Student: The target is an archaeal Roadblock/LAMTOR2 domain-containing protein: MLTRLLSNIDGVKACLLSREGEIVGGYGDGNITLFHQAMKMASDLKFGTVEEMWFEGNLTTVVATIRGGSSLWLTSDVLPVGRLSHEARSLRPIIEDLIEV

The starting binder is a nanobody: QVQLVESGGGLVQAGGSLRLSCAASGSTFPLYGMGWYRQAPGKQRELVAAIYSDGRIDYGDFVKGRFTISRGNAKNTVYLQMNSLSVEDTAVYYCAALYPVAQGMFGLYWGQGTQVTVSS

Here is the predicted structure of the unmutated complex.
């Protein structure tokens, strides 16, 4: 079920689920260190709970936090960040139902 | 949209120094921070240095006091002074800016990168 949900998505170069700093599903390449560094930045500045991070440049990545310390990564070189954010928001509740405690 | 203009990369001998500059332009909100990341071939992009709007500074573990990030007098300008360079510092260096998107949502924008090449 989770494997099928995270299978090749049109225009999405990587779709990864991580848990506690390790990739647990999906395809493509991710940068877990980059996410943890960005989360530390937000925490150090006391911005409260971070729900989403956007990484923009030649490649665009959206990282959405998932209940239970997981994160969902979507990367594209063709889709705009808003589209990736929409995809992440659509997937979050479905993933959260599948990884229940 | 935030636009980042990087300069100062190039070829340098081991043991030498370079100074990178980055200016952020565009509109909207004050940036939450600016900094530098780097990516060598076959490696993941990693933090070099960041300076935040409240004045705090972070360095990557590999920096070990060799690099210094500073804020310029011009708004949204940062410098990276790189000393005691070694071949292992060869990479594309990216300026980065941390910006607000919405409540609970943050963005990190990258520049195009500037190549730093250290020869032995």
């Amino acid at each position: 079920m989770l494997t099928r949900l995270l299978s090749n998505i049109d225009g999405v170069k990587a779709c990864l689920l991580s848990r506690e700093g390790e990739i647990v599903g999906g395809y493509g390449d991710g940068n877990i260190t980059l996410f943890h560094q960005a989360m530390k930045m937000a925490s150090d500045l006391k911005f409260g709970t971070v729900e989403e991070m956007w990484f923009e440049g030649n490649l665009t990545t959206v990282v959405a936090t998932i209940r239970g310390g997981s994160s969902l990564w979507l990367t594209s070189d063709v889709l705009p960040v808003g589209r990736l954010s929409h995809e992440a928001r659509s997937l979050r509740p479905i993933i959260e139902d599948l990884i229940e405690v | 949209q935030v636009q980042l203009v990087e300069s100062g990369g190039g070829l340098v001998q081991a043991g030498g120094s370079l100074r990178l500059s980055c200016a952020a332009s565009g509109s909207t909100f004050p940036l939450y921070g600016m900094g530098w990341y780097r990516q060598a071939p076959g490696k993941q992009r990693e933090l070099v240095a960041a300076i935040y709007s409240d004045g705090r500074i972070d360095y990557g573990d590999f920096v070990k006091g060799r690099f210094t990030i500073s804020r310029g007098n011009a708004k949204n300008t940062v410098y990276l002074q790189m000393n005691s360079l070694s071949v292992e510092d060869t990479a594309v260096y990216y300026c980065a800016a941390l910006y607000p998107v919405a409540q609970g949502m943050f963005g990190l924008y990258w520049g195009q990168g500037t190549q730093v090449t250290v020869s032995s």

Where do they meet?

Tutor: All the structures and outcomes here come from computation, not experiment. Numbering runs sequentially along each chain, with no antibody scheme. The binder's CDR3 loop pairs backbone to backbone with the target's strand from Glu52 to Glu56. CDR1 touches target Phe47, while CDR2 and the framework meet a helix carrying target Leu34, Met41, Asp44 and Leu45. Each candidate mutates the template, meaning the best binder so far.

Student: Do F106S and L108H together help or hurt?

Tutor: They are predicted to hurt badly. In the template, both CDR3 residues hydrogen-bond to the target strand, with Phe106 against target Phe47, Val50 and Met53, and Leu108 against target Phe55. The candidate cannot be placed reliably. Polar side chains probably suit this greasy surface poorly, though neither mutation is isolated.

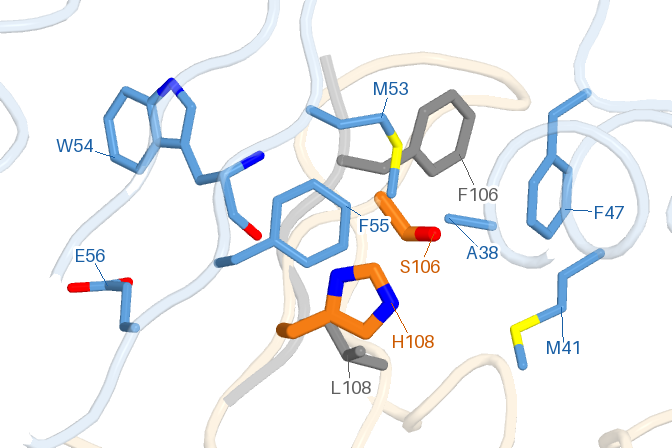
F106S and L108H on the template's pose, with old side chains gray, new ones orange, and target residues including Phe47, Met53 and Phe55 blue. The close-ups each come from a single predicted structure, whose polar contacts are dashed; the discussion ignores those that don't recur across predictions.

Student: Will the target be bound less tightly after G33A, M105V, F106V and G107A?

Tutor: Yes, far less tightly in the prediction. Binder Met105 normally lies against target Glu52 and Trp54, and Phe106 fills the hydrophobic patch, while the two glycines make little or no contact. No dependable pose emerges. Adding branched residues and removing glycines might disturb the loops' shape.

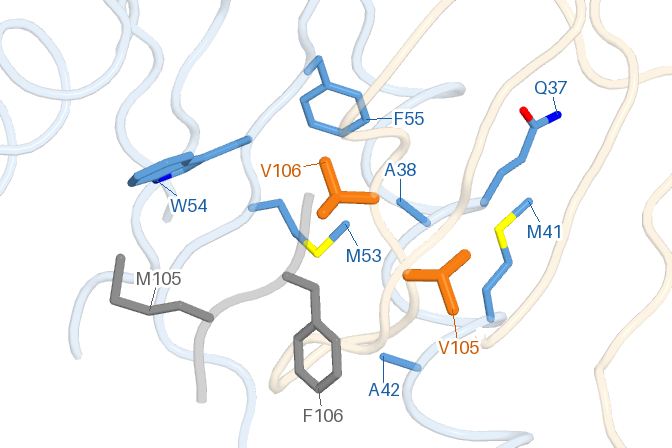
F106V and M105V overlaid on the template's pose, near target Met53, Trp54 and Phe55.

Student: How does Y52R affect recognition of the target?

Tutor: Predicted recognition suffers. Tyr52 in CDR2 rests on target Met41 and Leu45, and with arginine the binding arrangement becomes uncertain. An aromatic ring plausibly covers these nonpolar helix residues better than a charged group.

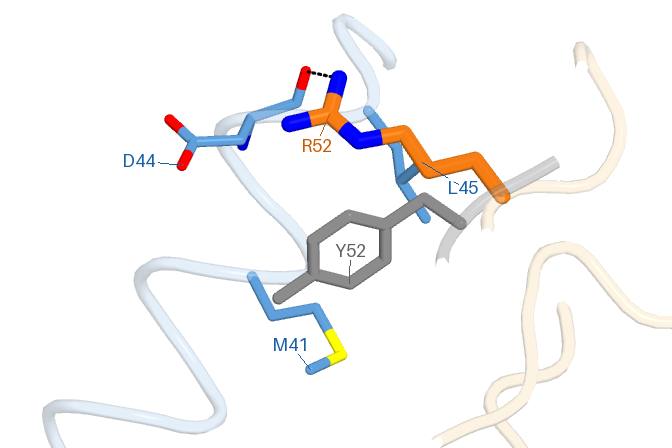
Y52R beside target Met41, Asp44 and Leu45.

Student: Does T28I help or hurt?

Tutor: It helps in the model, and joins the template. Neither threonine nor isoleucine at this CDR1 position keeps any contact with the target, so contacts don't explain the gain.

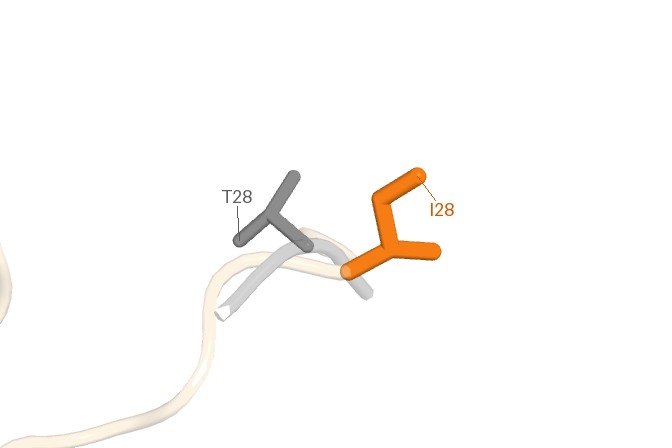
T28I, with no target residue near enough to draw.

Student: Will binding be looser after Y52D and Y109R?

Tutor: Yes, it is expected to be much looser. The template's Tyr52 covers target Met41 and Leu45, and its Tyr109 lies against target Glu56. The candidate has no trustworthy pose. Charge at binder position 52 may again be unwelcome, but losing the CDR3 ring could also matter.

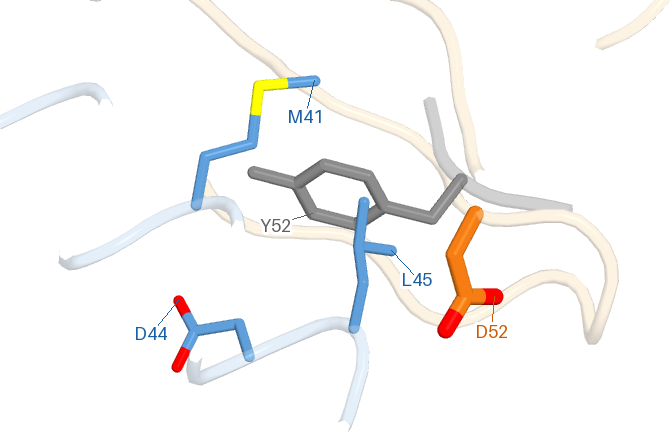
Y52D beside target Met41, Asp44 and Leu45.

Student: What do Y99K and F106V do to recognition?

Tutor: Modelled recognition suffers greatly. Binder Tyr99 hydrogen-bonds to target Glu56, whereas lysine finds no lasting partner. Binder Val106 keeps the backbone bonds and touches target Met53, but gives up Ala42, Phe47 and Val50. Packing along the target helix also shifts. The combined losses may be too much for this template.

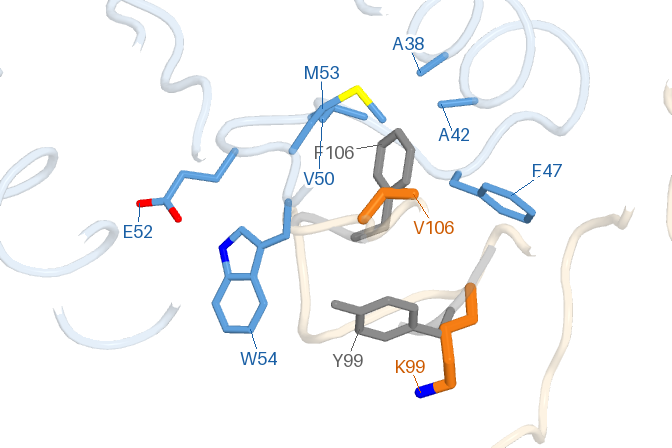
F106V and Y99K, with target residues including Phe47, Val50 and Met53.

Student: Does combining Y99K, A102R, M105T and L108F help or hurt?

Tutor: It is predicted to help, and all four enter the template. Binder Arg102, unlike the alanine, reaches target Trp54 and forms a salt bridge with Glu52, though near the target's positive Arg89. Binder Phe108 keeps leucine's contacts and adds target Ala38 and Met41. Binder Thr105 stays on target Glu52 and Trp54 but leaves Arg89. The gains apparently outweigh losing binder Tyr99's hydrogen bond and links to target Gln37 and Lys40, but no single mutation can take the credit.

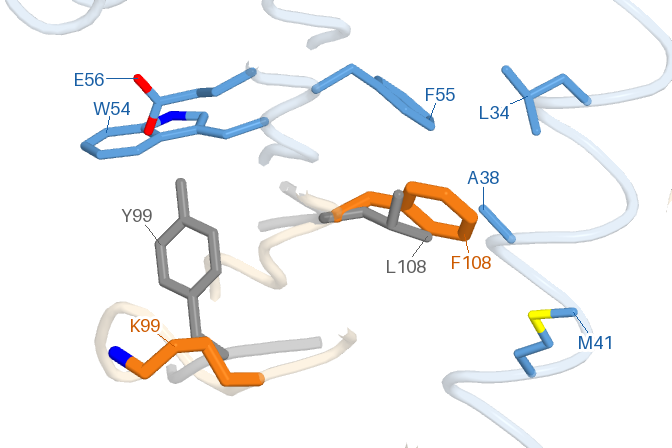
L108F and Y99K, with target residues including Ala38, Met41, Phe55 and Glu56.

Student: Will the target be held less tightly after R56Q?

Tutor: Yes, much less tightly, as computed. Arg56 in CDR2 lies against target Asp44 and hydrogen-bonds to its backbone, while glutamine keeps no contact. Arginine's length and positive charge probably suit this acidic spot.

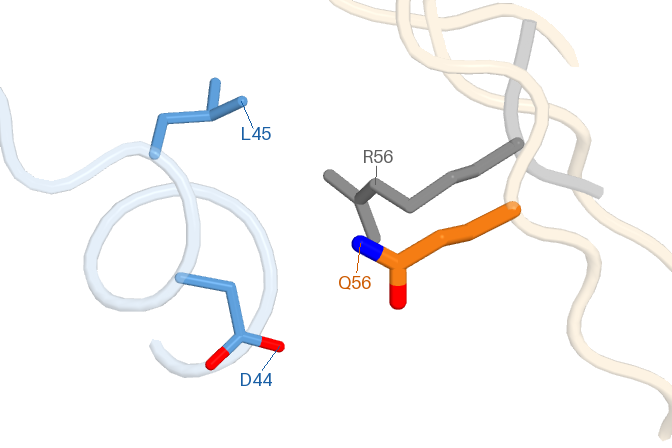
R56Q near target Asp44 and Leu45.

Student: Can you help me understand how F106V alone affects recognition?

Tutor: Predicted recognition improves, so the template takes Val106. It retains the backbone bonds and target Phe47 and Met53, while releasing Ala42 and Leu45. Binder Phe108 gains target Leu34, and binder Arg56 loses target Asp44, so that contact isn't always required. Earlier candidates with this valine carry other mutations and have leucine at 108. Perhaps the smaller residue fits better beside the bulkier Phe108.

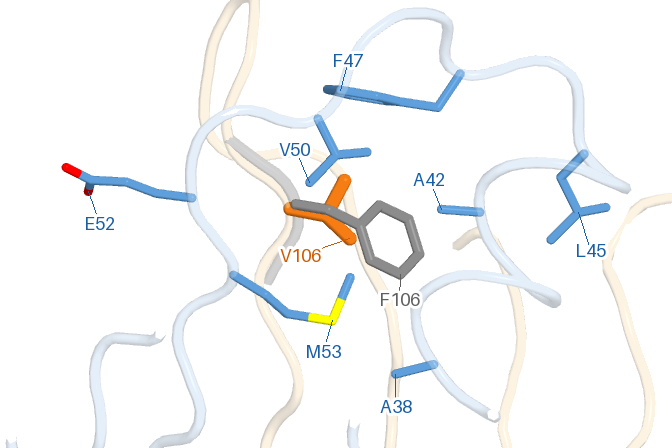
F106V among target residues including Ala42, Leu45, Phe47 and Met53.

Student: Does V101K help or hurt?

Tutor: It hurts greatly in the prediction. Both side chains at this CDR3 position lean on target Trp54, and binder Val106 even gains target Val50. The contacts don't account for the drop, though another positive charge beside binder Arg102 might be costly.

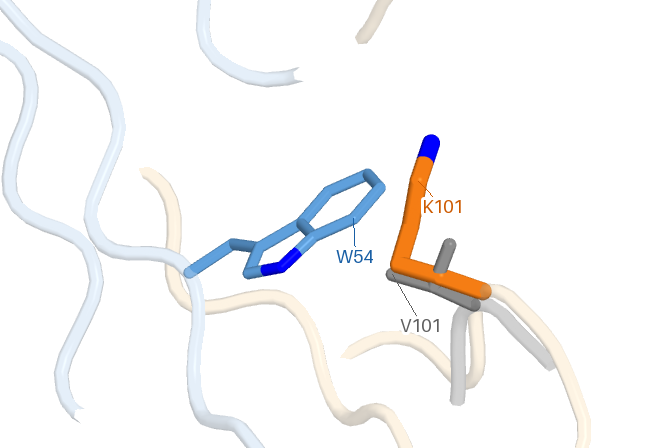
V101K beside target Trp54.

Student: Will binding weaken after Y32F?

Tutor: No, predicted binding is about equally tight, and the template keeps Tyr32. Either ring in CDR1 covers target Leu45 and Phe47, suggesting that the hydroxyl adds little.

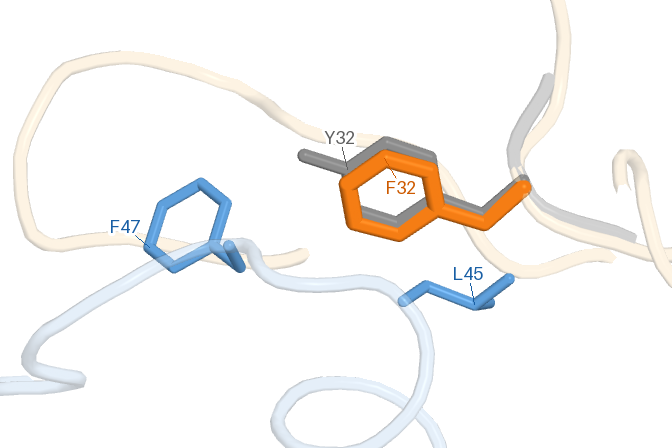
Y32F beside target Leu45 and Phe47.

Student: How does recognition respond to D54W, T105R, G107M and Y109S?

Tutor: It suffers severely in the model. In the template, Asp54 touches target Leu45, Thr105 meets target Glu52 and Trp54, Gly107 grazes that tryptophan, and Tyr109 meets target Glu56. The candidate finds no convincing placement. Three larger side chains could crowd the interface, but their effects can't be separated from losing the tyrosine.

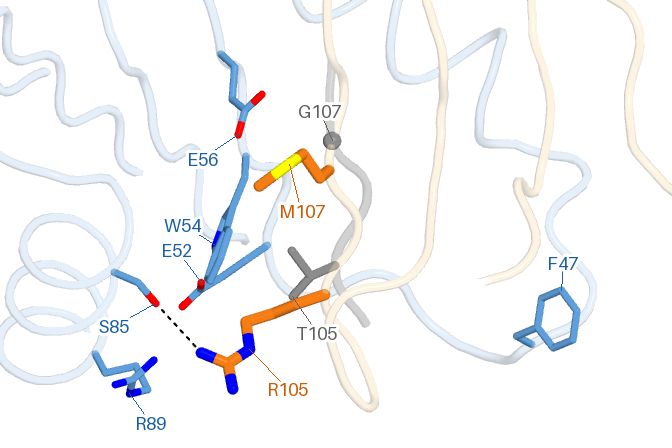
T105R and G107M, with target residues including Glu52, Trp54 and Arg89.

Student: Do Y32L, L98V, G107W and F108Y help or hurt?

Tutor: They are predicted to hurt a lot. Binder Leu32 keeps tyrosine's partners, Val98 only brushes target Met41, and Trp107 reaches target Trp54, Glu56 and Val81. Binder Tyr108 still packs between helix and strand, but both it and binder Trp110 lose their backbone bonds to target Glu56, which binder Tyr109 also leaves. The new packing seems to come at the expense of strand pairing.

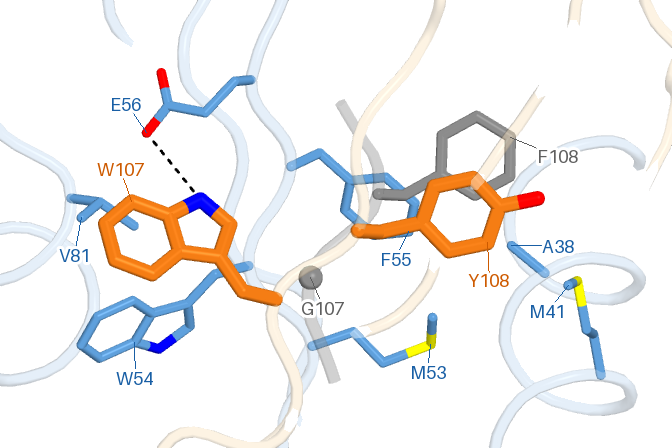
F108Y and G107W, with target residues including Trp54, Phe55, Glu56 and Val81.

Student: Will the target be bound less tightly after Y32G and L98V?

Tutor: No, about equally tightly by prediction, so the template stays. Both new residues merely graze target Leu45 and Phe47, and binder Thr105 leaves target Glu52. In possible compensation, binder Arg56 forms a salt bridge with target Asp44, while binder Val106 and Phe108 gain target Val50 and Met41, respectively.

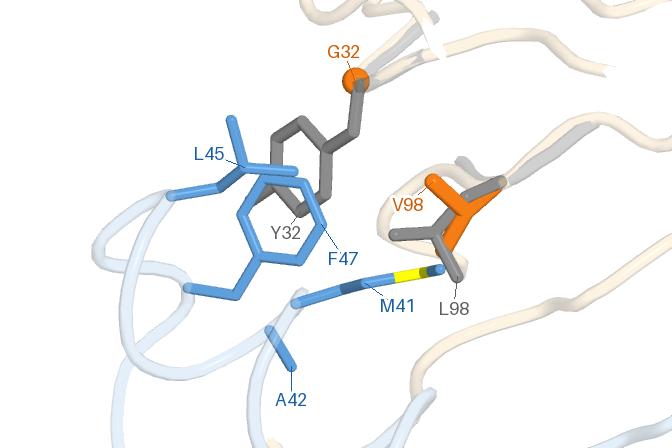
Y32G and L98V near target Met41, Ala42, Leu45 and Phe47.

Student: I wonder what P30G and Y32G do to recognition.

Tutor: Computed recognition improves, and both join the template. Binder position 30 has no stable contact before or after, and Gly32 largely withdraws from target Leu45 and Phe47. Binder Leu98 now lies against that phenylalanine. Again, binder Arg56 pairs with target Asp44, Val106 gains target Val50, and Thr105 leaves target Glu52. A smaller, more flexible CDR1 may let the neighbouring loops settle.

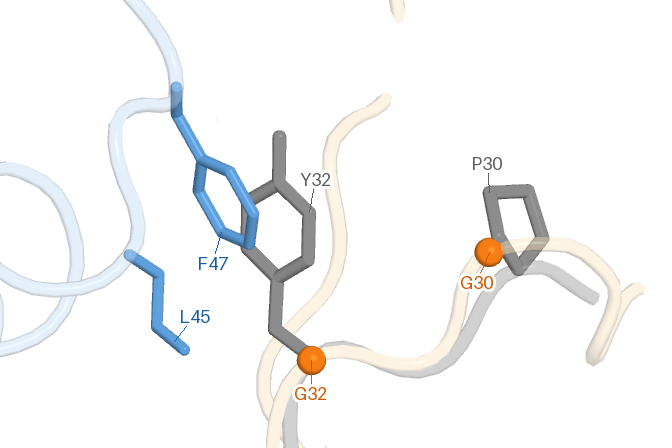
Y32G and P30G, with target Leu45 and Phe47.

Student: Do G32D, D54I, R56T and G104K help or hurt?

Tutor: They hurt badly, according to the model. Binder Lys104 keeps its backbone bonds and adds a salt bridge to target Glu51, but binder Thr56 loses the one to target Asp44, which binder Ile54 only skims. Binder Asp32 puts a charge against target Leu45 and Phe47. That mismatch and the lost arginine plausibly outweigh the new pair.

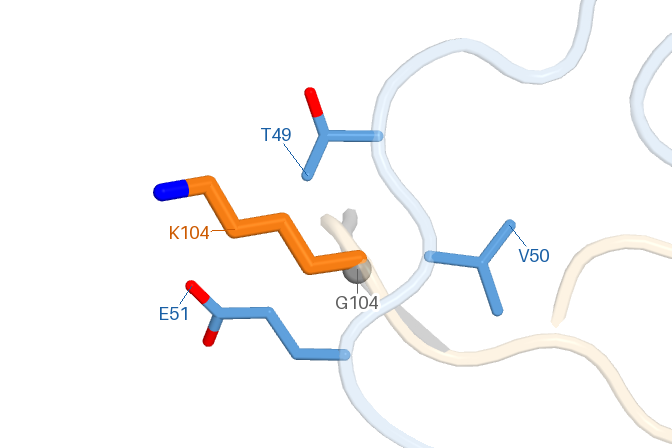
G104K near target Thr49, Val50 and Glu51.

Student: Will D54S loosen binding?

Tutor: No, expected binding is about the same, and the template is unchanged. Asp54 in CDR2 scarcely reaches target Asp44 and Leu45, and serine makes no persistent contact, so there seems little to lose.

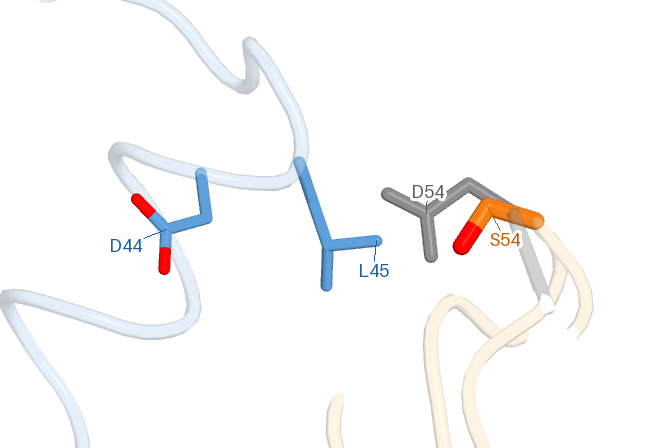
D54S near target Asp44 and Leu45.

Student: Which design comes out best overall?

Tutor: The one carrying T28I, P30G, Y32G, Y99K, A102R, M105T, F106V and L108F. It has a confidently modelled interface and is predicted to bind far better than the starting nanobody. Its sequence is: QVQLVESGGGLVQAGGSLRLSCAASGSIFGLGGMGWYRQAPGKQRELVAAIYSDGRIDYGDFVKGRFTISRGNAKNTVYLQMNSLSVEDTAVYYCAALKPVRQGTVGFYWGQGTQVTVSS

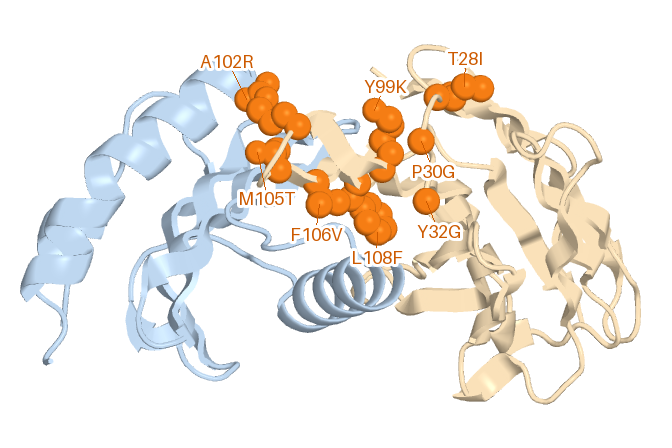
The whole final complex, with the target pale blue, the binder pale orange, and side chains that differ from the start as orange spheres.

Student: So what does this target want from a binder?

Tutor: The predictions favor intact backbone pairing between binder positions 104, 106, 108 and 110 and the target's Glu51 to Glu56 stretch. They favor hydrophobic side chains between strand and helix, with binder Val106 and Phe108 the best pair seen, though valine's benefit appears only with Phe108 and its companion mutations present. Binder Val101, Arg102 and Thr105 cover target Trp54, although Arg102's salt bridge doesn't persist.

Along the helix, they favor the binder's aromatic Tyr52 over target Met41 and Leu45, and its long, positive Arg56 near target Asp44. Binder position 32 can be small, with Leu98 helping to cover target Phe47. They argue against charge at binder position 52, lysine at 101, shortening Arg56, a polar pair at 106 and 108, and bulky combinations around Gly107 that may disrupt the strand pairing.